Changing a small binder against a DUF3052 domain-containing protein

The target is a DUF3052 domain-containing protein from Bacillales.

Target sequence: MGLVKKLLIKNNVHVAVVNAPESFSLPVEEFPEGVEVLPTLQPEMEFVLLFAENQAELQRYVPDILPKLKKAATLWVAYPKKSSKIKSDITRDSGWEILQEAGFVGVSLISIDDTWSAFRLRHESDRK

Starting binder sequence: SSEKMKRIKRIIFQIEELIDELKSLVEEFINAGGKELSEKDIRDFISDFRNLVEQILRKLRELIEVLQQ

Backbone model:
Amino acid sequence: MGLVKKLLIKNNVHVAVVNAPESFSLPVEEFPEGVEVLPTLQPEMEFVLLFAENQAELQRYVPDILPKLKKAATLWVAYPKKSSKIKSDITRDSGWEILQEAGFVGVSLISIDDTWSAFRLRHESDRK
Amino acid sequence: SSEKMKRIKRIIFQIEELIDELKSLVEEFINAGGKELSEKDIRDFISDFRNLVEQILRKLRELIEVLQQ
């Protein structure tokens, strides 16, 4: 499955990518109809992908992102794999406290590439 | 207890989300099966499928542990 589908990007979604490495771009050829990557984070975002190398970056970016999420928005946080050269204090099981304290629960994990894993988080109030 | 029940509901929520992703992956693979699939396409499907199944199994184990407390 291509990356756009693994990230659950649907038709007509506006996407914000925050703090991405310079070399990263979403594969535009995979976009479903009407998808647009916004240059800046806007209110009522349906989809946000945040890159965070460590907890300090989570502390820096998460407070600006969370109040801009639409109800039931798709939120991914990409963090370094243990096998990468980037040292991180985020793991699958630890480092998520700022998001957990805000009511978010990690729900699934995918690989973006050799360097980055991405963890999808849902707010508990979005439970069906 | 109320806290135990909250943990159970959270784990079930996580399992439901993973199951929905697994269903989407399988549906896309079946829909593509009417076309010629490359060796890479098959490897990618197996890898993505294994990843989701492993996460589901991990959550089921967590649920069993909570139920035994």

Every structure and every change in binding described here is computed; nothing has been measured at the bench.

Step 1 makes the edit Glu28Pro, near the end of the binder's first helix. The predicted outcome for engagement of the target is a loss, so the starting design remains the best design so far. Glu28 lies against the target's Met1 and Lys5 and forms a salt bridge with Lys5. In the variant the binder settles in a different pose, where Pro28 only grazes the target's Val107. Proline has no charge to offer a lysine and fits poorly inside a helix, which may be why.

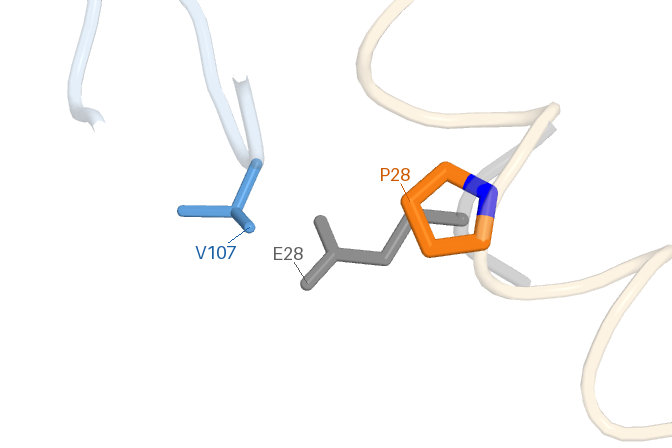
Close-up of Glu28Pro, with the old side chain in gray, the new one in orange and the target's Val107 in blue, the old binder being laid onto the new pose. Only one of the repeated predictions is pictured each time, with dashes for its possible hydrogen bonds; some don't hold up in repeat predictions, and the text doesn't count them.

Step 2 changes three residues of the second helix: Asn51Met + Gln55Leu + Arg58Asn. Judged against the best design so far, the trio is predicted to confer far weaker binding, and it is dropped. Before the edits, Asn51 and Gln55 each hydrogen-bond to the backbone of the target's Leu109, while Arg58 pairs with Asp93 and lies against Arg92 despite the like charge. The model of the variant is too uncertain to show what replaces these contacts. Methionine and leucine cannot make side-chain hydrogen bonds of that kind, a likely part of the problem, but the three edits cannot be told apart.

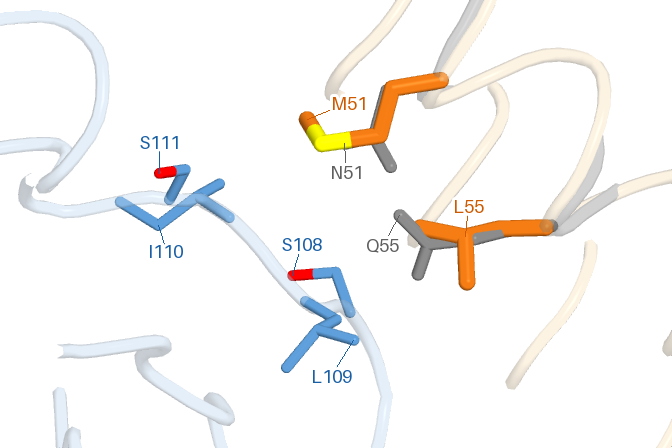
Close-up of Gln55Leu and Asn51Met near the target's Ser108, Leu109, Ile110 and Ser111, with the variant laid onto the earlier design's pose.

Step 3 is Glu17Asp, in the middle of the first helix. It leaves the predicted hold of the binder on the target about as it was, and the edit is not kept. Glu17 forms salt bridges with the target's Arg120 and Arg122 and packs against Val107 and Arg122. Asp17 keeps the negative charge on a shorter side chain, but the whole binder is modelled in another place, with Asp17 beside Lys81 and Lys82 and hydrogen-bonded to Ser83 and to the backbone of Lys82 and Ser83. The tie therefore says little about how aspartate would serve at the original spot.

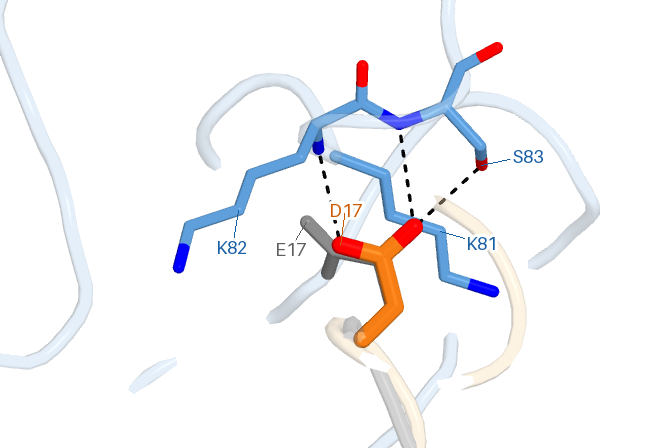
Close-up of Glu17Asp with the target's Lys81, Lys82 and Ser83, the old binder being laid onto the new pose.

Step 4 combines Phe13Ile + Glu17Val, both in the first helix, with Gln55Glu in the second. The variant's engagement with the target likely fades, and the starting design stays in front. Ile13 still packs on the target's Arg127 but exchanges Arg122 for Glu124. Val17 packs on several residues, Arg122 among them, yet has no charge with which to pair with Arg120 or Arg122. Glu55 gives up the hydrogen bond to Leu109's backbone for a salt bridge with Arg92. The pose also shifts, and the binder's Gln14 loses its hydrogen bond to the backbone of Gly106. The missing charge at 17 may contribute, though no single edit can be blamed.

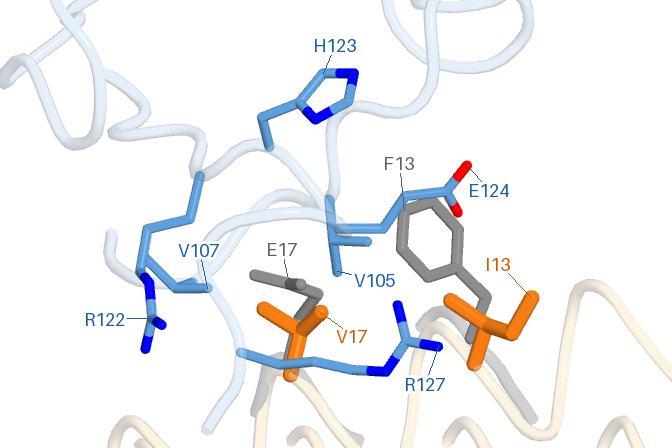
Close-up of Glu17Val and Phe13Ile with the target's Val105, Val107, Arg122, His123, Glu124 and Arg127, the old binder being laid onto the new pose.

Step 5 tries Lys9Ser + Glu17Gln in the first helix and Asp44Phe in the second. With these edits in place, the target is predicted to be engaged far worse than by the best design so far, and they are set aside. Lys9 and Asp44 have only glancing contact with the target's Arg127 and Met1, whereas Glu17 holds two arginines. The variant's placement is too unsure to read new contacts from. Glutamine is close to glutamate in size but neutral, so the lost charge is a reasonable suspect, not a proven one.

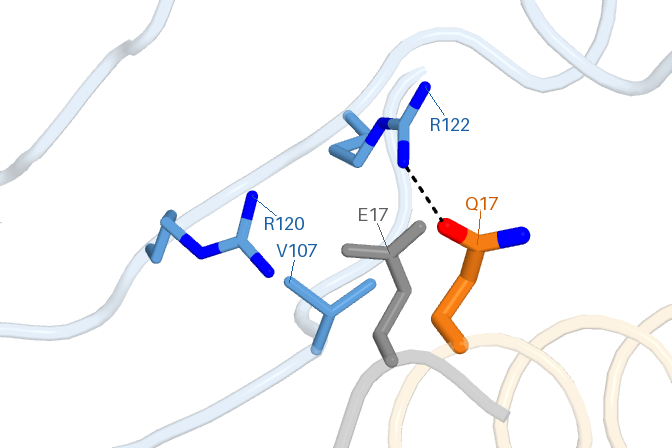
Close-up of Glu17Gln with the target's Val107, Arg120 and Arg122.

Step 6 is Arg10Ile, in the first helix. Following this edit, the binder is expected to bind the target more tightly, and Ile10 is carried forward. Arg10 packs on the target's Val105 and forms a salt bridge with Glu124. Ile10 keeps the packing and gives up the salt bridge; elsewhere, Arg58 no longer packs on Arg92. A greasy side chain against a valine probably suits this spot better than a charged one.

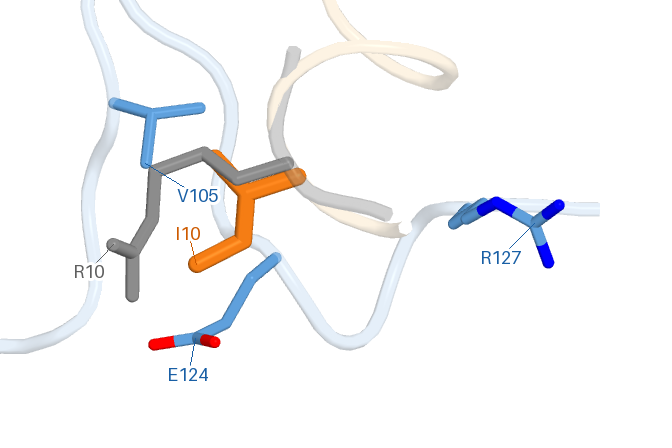
Close-up of Arg10Ile with the target's Val105, Glu124 and Arg127.

Step 7 is Gln14Thr, one helical turn further along. The predicted outcome for engagement of the target is a loss, and Gln14 stays. Its side chain hydrogen-bonds to the backbone of the target's Gly106; Thr14 packs on Val107 instead and makes no such bond. Threonine is shorter, so it probably cannot reach the same partner.

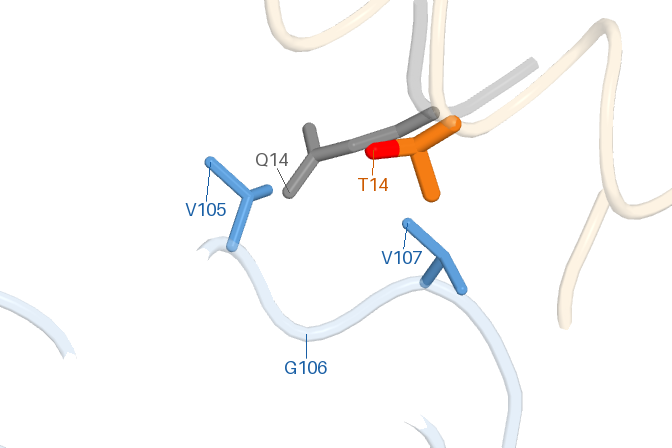
Close-up of Gln14Thr with the target's Val105, Gly106 and Val107.

Step 8 pairs Lys6Arg, early in the first helix, with Leu52Tyr in the second. Judged against the best design so far, the pair is predicted to confer improved binding, and both edits are carried forward. Neither original residue has a steady contact with the target. Arg6 now forms a salt bridge with Glu124, the acid that Arg10 used to hold, while Tyr52 lightly touches Ile110. The new charge pair is the clearer gain, but the two edits were never separated.

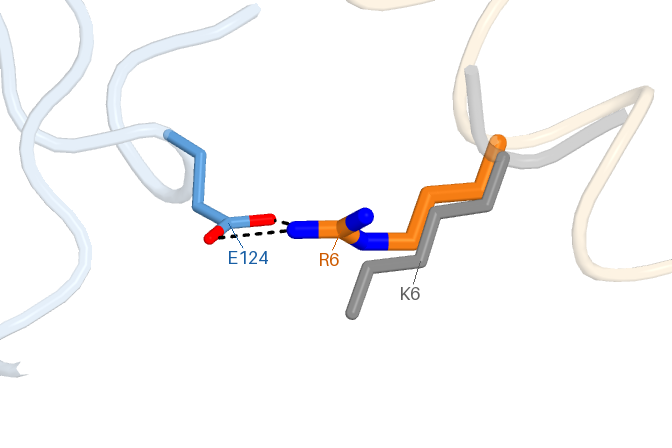
Close-up of Lys6Arg with the target's Glu124.

Step 9 is Glu17Tyr. It leaves the predicted hold of the binder looser than that of the best design so far, and Glu17 is retained. Tyr17 makes plenty of contacts: it packs on the target's Val107, Arg120 and Arg122 and hydrogen-bonds to Arg122 and to the backbone of Asp126. What it lacks is a negative charge for the two arginines, which probably matters more than added surface. The salt bridge between Arg6 and Glu124 also disappears.

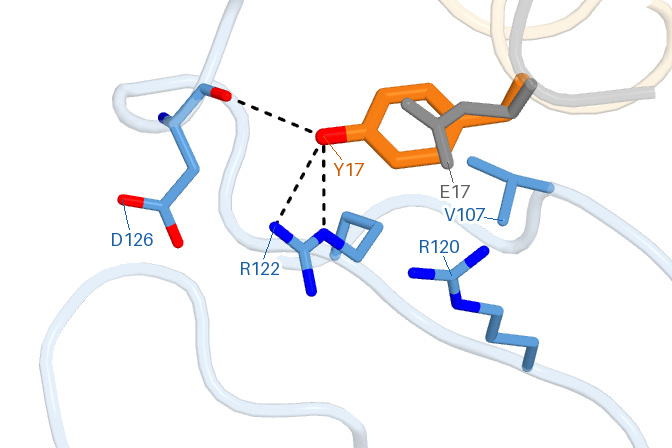
Close-up of Glu17Tyr with the target's Val107, Arg120, Arg122 and Asp126.

Step 10 makes Lys9Ser + Ser24Ile in the first helix and Lys59Phe in the second. The variant's engagement with the target likely intensifies, and all three edits are carried forward. Lys9 packs on the target's Arg127 despite the like charge; Ser9 packs there too and adds a hydrogen bond. Ile24 lightly touches Met1 and Leu8, and Phe59 brushes Gly106 and Val107, where Lys59 had no steady contact. Removing a positive charge beside an arginine may help, but the credit belongs to the group.

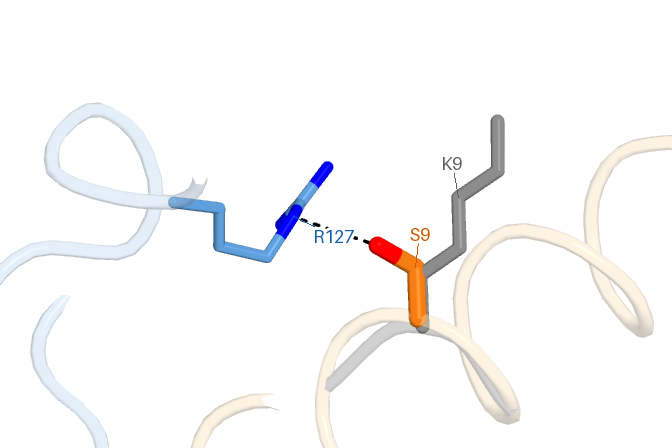
Close-up of Lys9Ser with the target's Arg127.

Step 11 is Ser38Thr, in the loop between the helices, + Leu60Ala, in the second helix. With both in place, the target is predicted to be engaged about as well as by the best design so far, and neither is kept. Neither position has a steady contact with the target before or after, which fits the small effect.

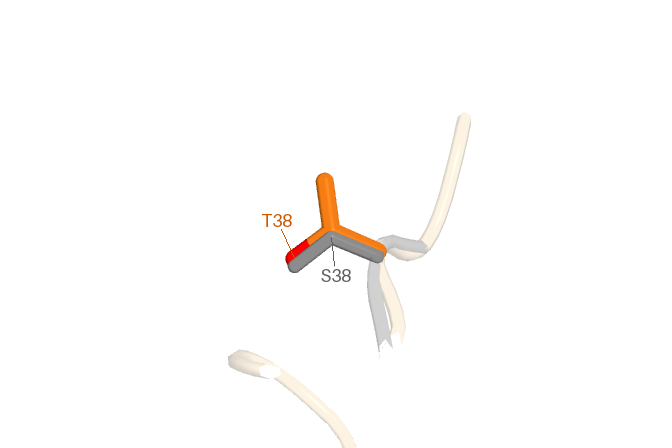
Close-up of Ser38Thr, with no target residue close enough to be drawn.

Step 12 is Glu36Gly, in the same loop. Following this edit, the binder is expected to bind about as tightly as the best design so far, which stays unchanged. Neither side chain has a steady contact with the target, so there is little at the interface to alter.

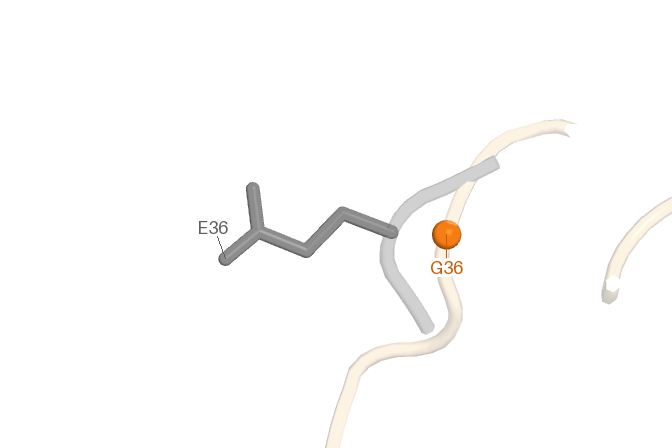
Close-up of Glu36Gly, with no target residue close enough to be drawn.

Step 13 joins Phe13Gln, in the first helix, to Gln55Asp + Phe59Asp in the second. The predicted outcome for engagement of the target is a loss, and the three are dropped. Phe13 packs on the target's Val105, Arg122, Asp126 and Arg127; Gln13 packs only on Lys128. Asp55 keeps the hydrogen bond to Leu109's backbone and gains a salt bridge with Arg92, while Asp59 loses Phe59's light touch. The pose shifts, and Arg6 and Ser9 lose their polar links to Glu124 and Arg127. Losing two aromatic side chains may be costly, though the edits' shares remain unknown.

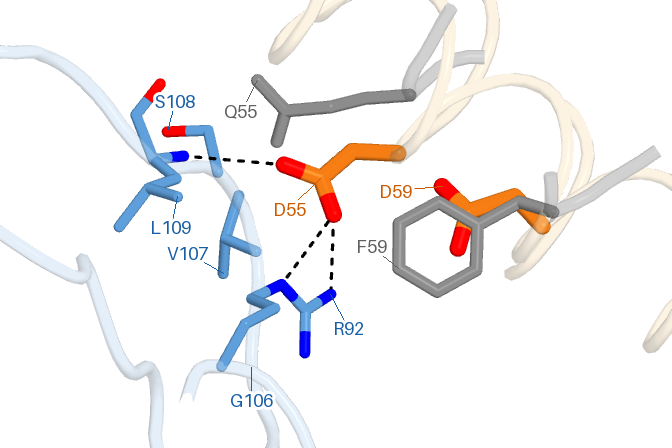
Close-up of Gln55Asp and Phe59Asp with the target's Arg92, Gly106, Val107, Ser108 and Leu109.

Step 14 is Ile10Lys, in the first helix, + Tyr52Arg, in the second. Judged against the best design so far, the pair is predicted to confer far weaker binding, and it is discarded. Ile10 packs on the target's Val105 and Arg127, and Tyr52 on Ile110. The variant's pose cannot be trusted enough to describe its contacts. Placing positive charges where greasy packing had been is a plausible cause, with the blame undivided.

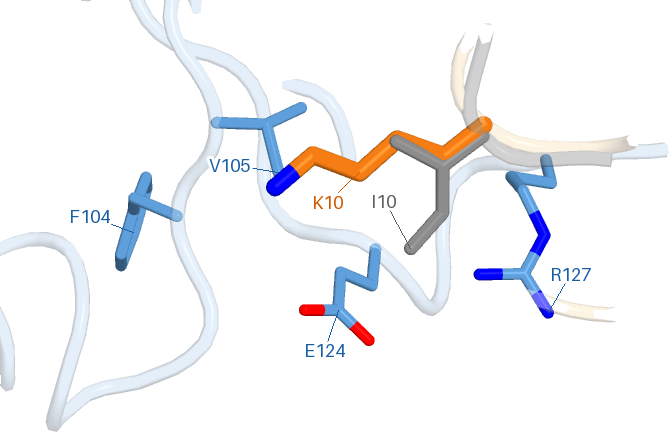
Close-up of Ile10Lys with the target's Phe104, Val105, Glu124 and Arg127, the variant being laid onto the earlier design's pose.

Step 15 is Gln68Arg, at the far end of the second helix. It leaves the predicted hold of the binder about as it was, and Gln68 stays. Neither residue has a steady contact with the target, so even a new charge has no evident partner here.

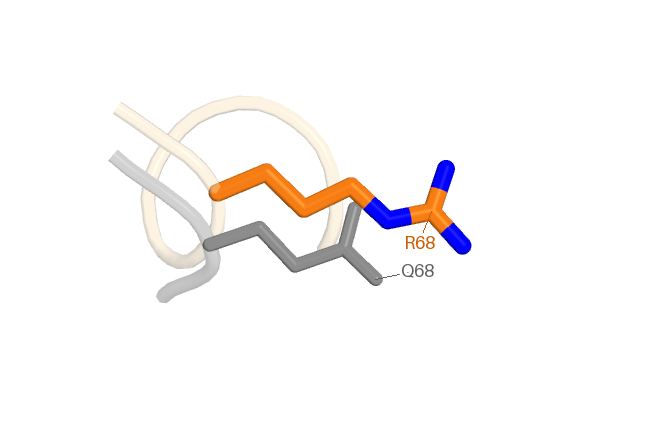
Close-up of Gln68Arg, with no target residue close enough to be drawn.

Step 16 is Phe13Glu, on its own. The variant's engagement with the target likely fades by a large margin, and Phe13 stays. Glu13 gains a salt bridge with the target's Arg122 and still packs on Arg127, but the contacts with Val105 and Asp126 are gone. Ile10 also stops packing on Arg127, and Leu18 on Val107. The broad aromatic surface seems to be worth more here than a charge pair.

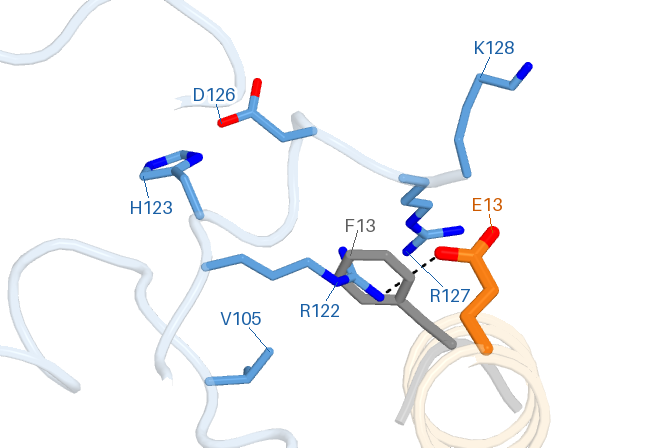
Close-up of Phe13Glu with the target's Val105, Arg122, His123, Asp126, Arg127 and Lys128.

Step 17 is Arg6His + Ser9Trp + Phe13Glu, all in the first helix. With them in place, the target is predicted to be engaged far worse than by the best design so far, and none is kept. His6 replaces the salt bridge to Glu124 with a hydrogen bond, Trp9 has no steady contact, and Glu13 pairs with both Arg122 and Arg127. Since Phe13Glu alone already brings a large predicted loss, it may account for much of this one; the other two edits remain unjudged.

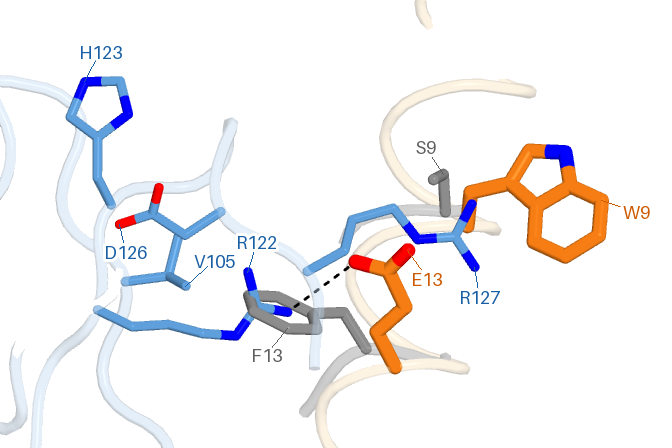
Close-up of Phe13Glu and Ser9Trp with the target's Val105, Arg122, His123, Asp126 and Arg127.

Step 18 is Leu25Phe + Glu28Phe in the first helix and Phe59Asn in the second. Following these edits, the binder is expected to bind the target less tightly, and they are not kept. Phe25 still packs on the target's Met1, and Phe28 on Met1 and Lys5, but the salt bridge to Lys5 is lost. Asn59 no longer touches the target, and Ser9 loses its hydrogen bond to Arg127. The missing charge at 28 may matter, but the edits came together.

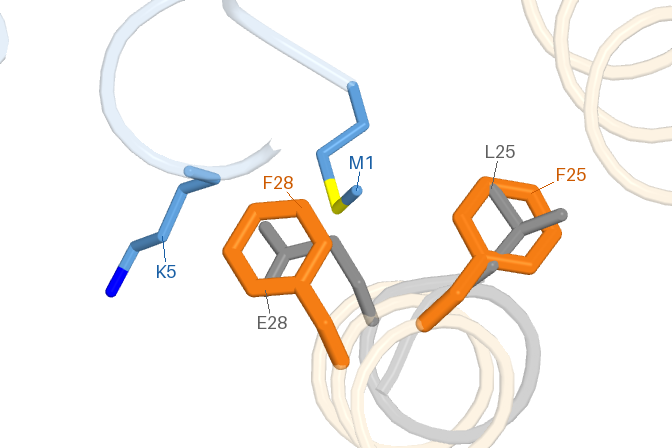
Close-up of Glu28Phe and Leu25Phe with the target's Met1 and Lys5.

The overall best is therefore the design from step 10, which carries Lys6Arg, Lys9Ser, Arg10Ile, Ser24Ile, Leu52Tyr and Lys59Phe. It is predicted to bind far better than the starting design.

Final binder sequence: SSEKMRRISIIIFQIEELIDELKILVEEFINAGGKELSEKDIRDFISDFRNYVEQILRFLRELIEVLQQ

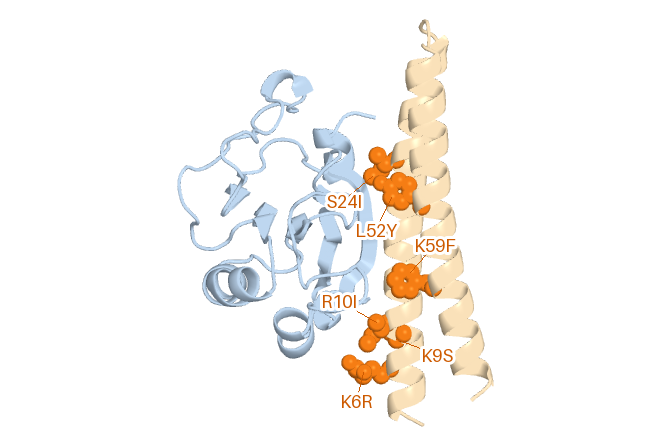
The whole final complex, with the target in pale blue, the binder in pale orange and the side chains that differ from the start as orange spheres.

What the predictions favor is a first helix that alternates greasy and charged contacts along the target. Position 13 wants a large aromatic: glutamate alone is predicted to be far worse, and isoleucine and glutamine both appear in losing groups. Position 10 wants a greasy side chain against Val105; lysine there came with a large predicted loss, though alongside a second edit. Position 17 wants a negative charge facing Arg120 and Arg122. Tyrosine alone loses, valine and glutamine lose in company, and aspartate ties only in a different pose. Position 14 wants glutamine, long enough to reach the backbone of Gly106, and position 28 wants glutamate for Lys5.

Other preferences are less certain. Arginine at 6, facing Glu124, and serine at 9, beside Arg127, arrived in winning groups, as did tyrosine at 52 and phenylalanine at 59. On the second helix, Asn51 and Gln55 hold the backbone of Leu109, and Arg58 pairs with Asp93; replacements there lost, but always in groups.

The things to avoid are swapping the aromatic at 13 for a charge, neutralizing 17, and putting proline at 28. Edits at 36, 38, 60 and 68, away from the target, are predicted to change little.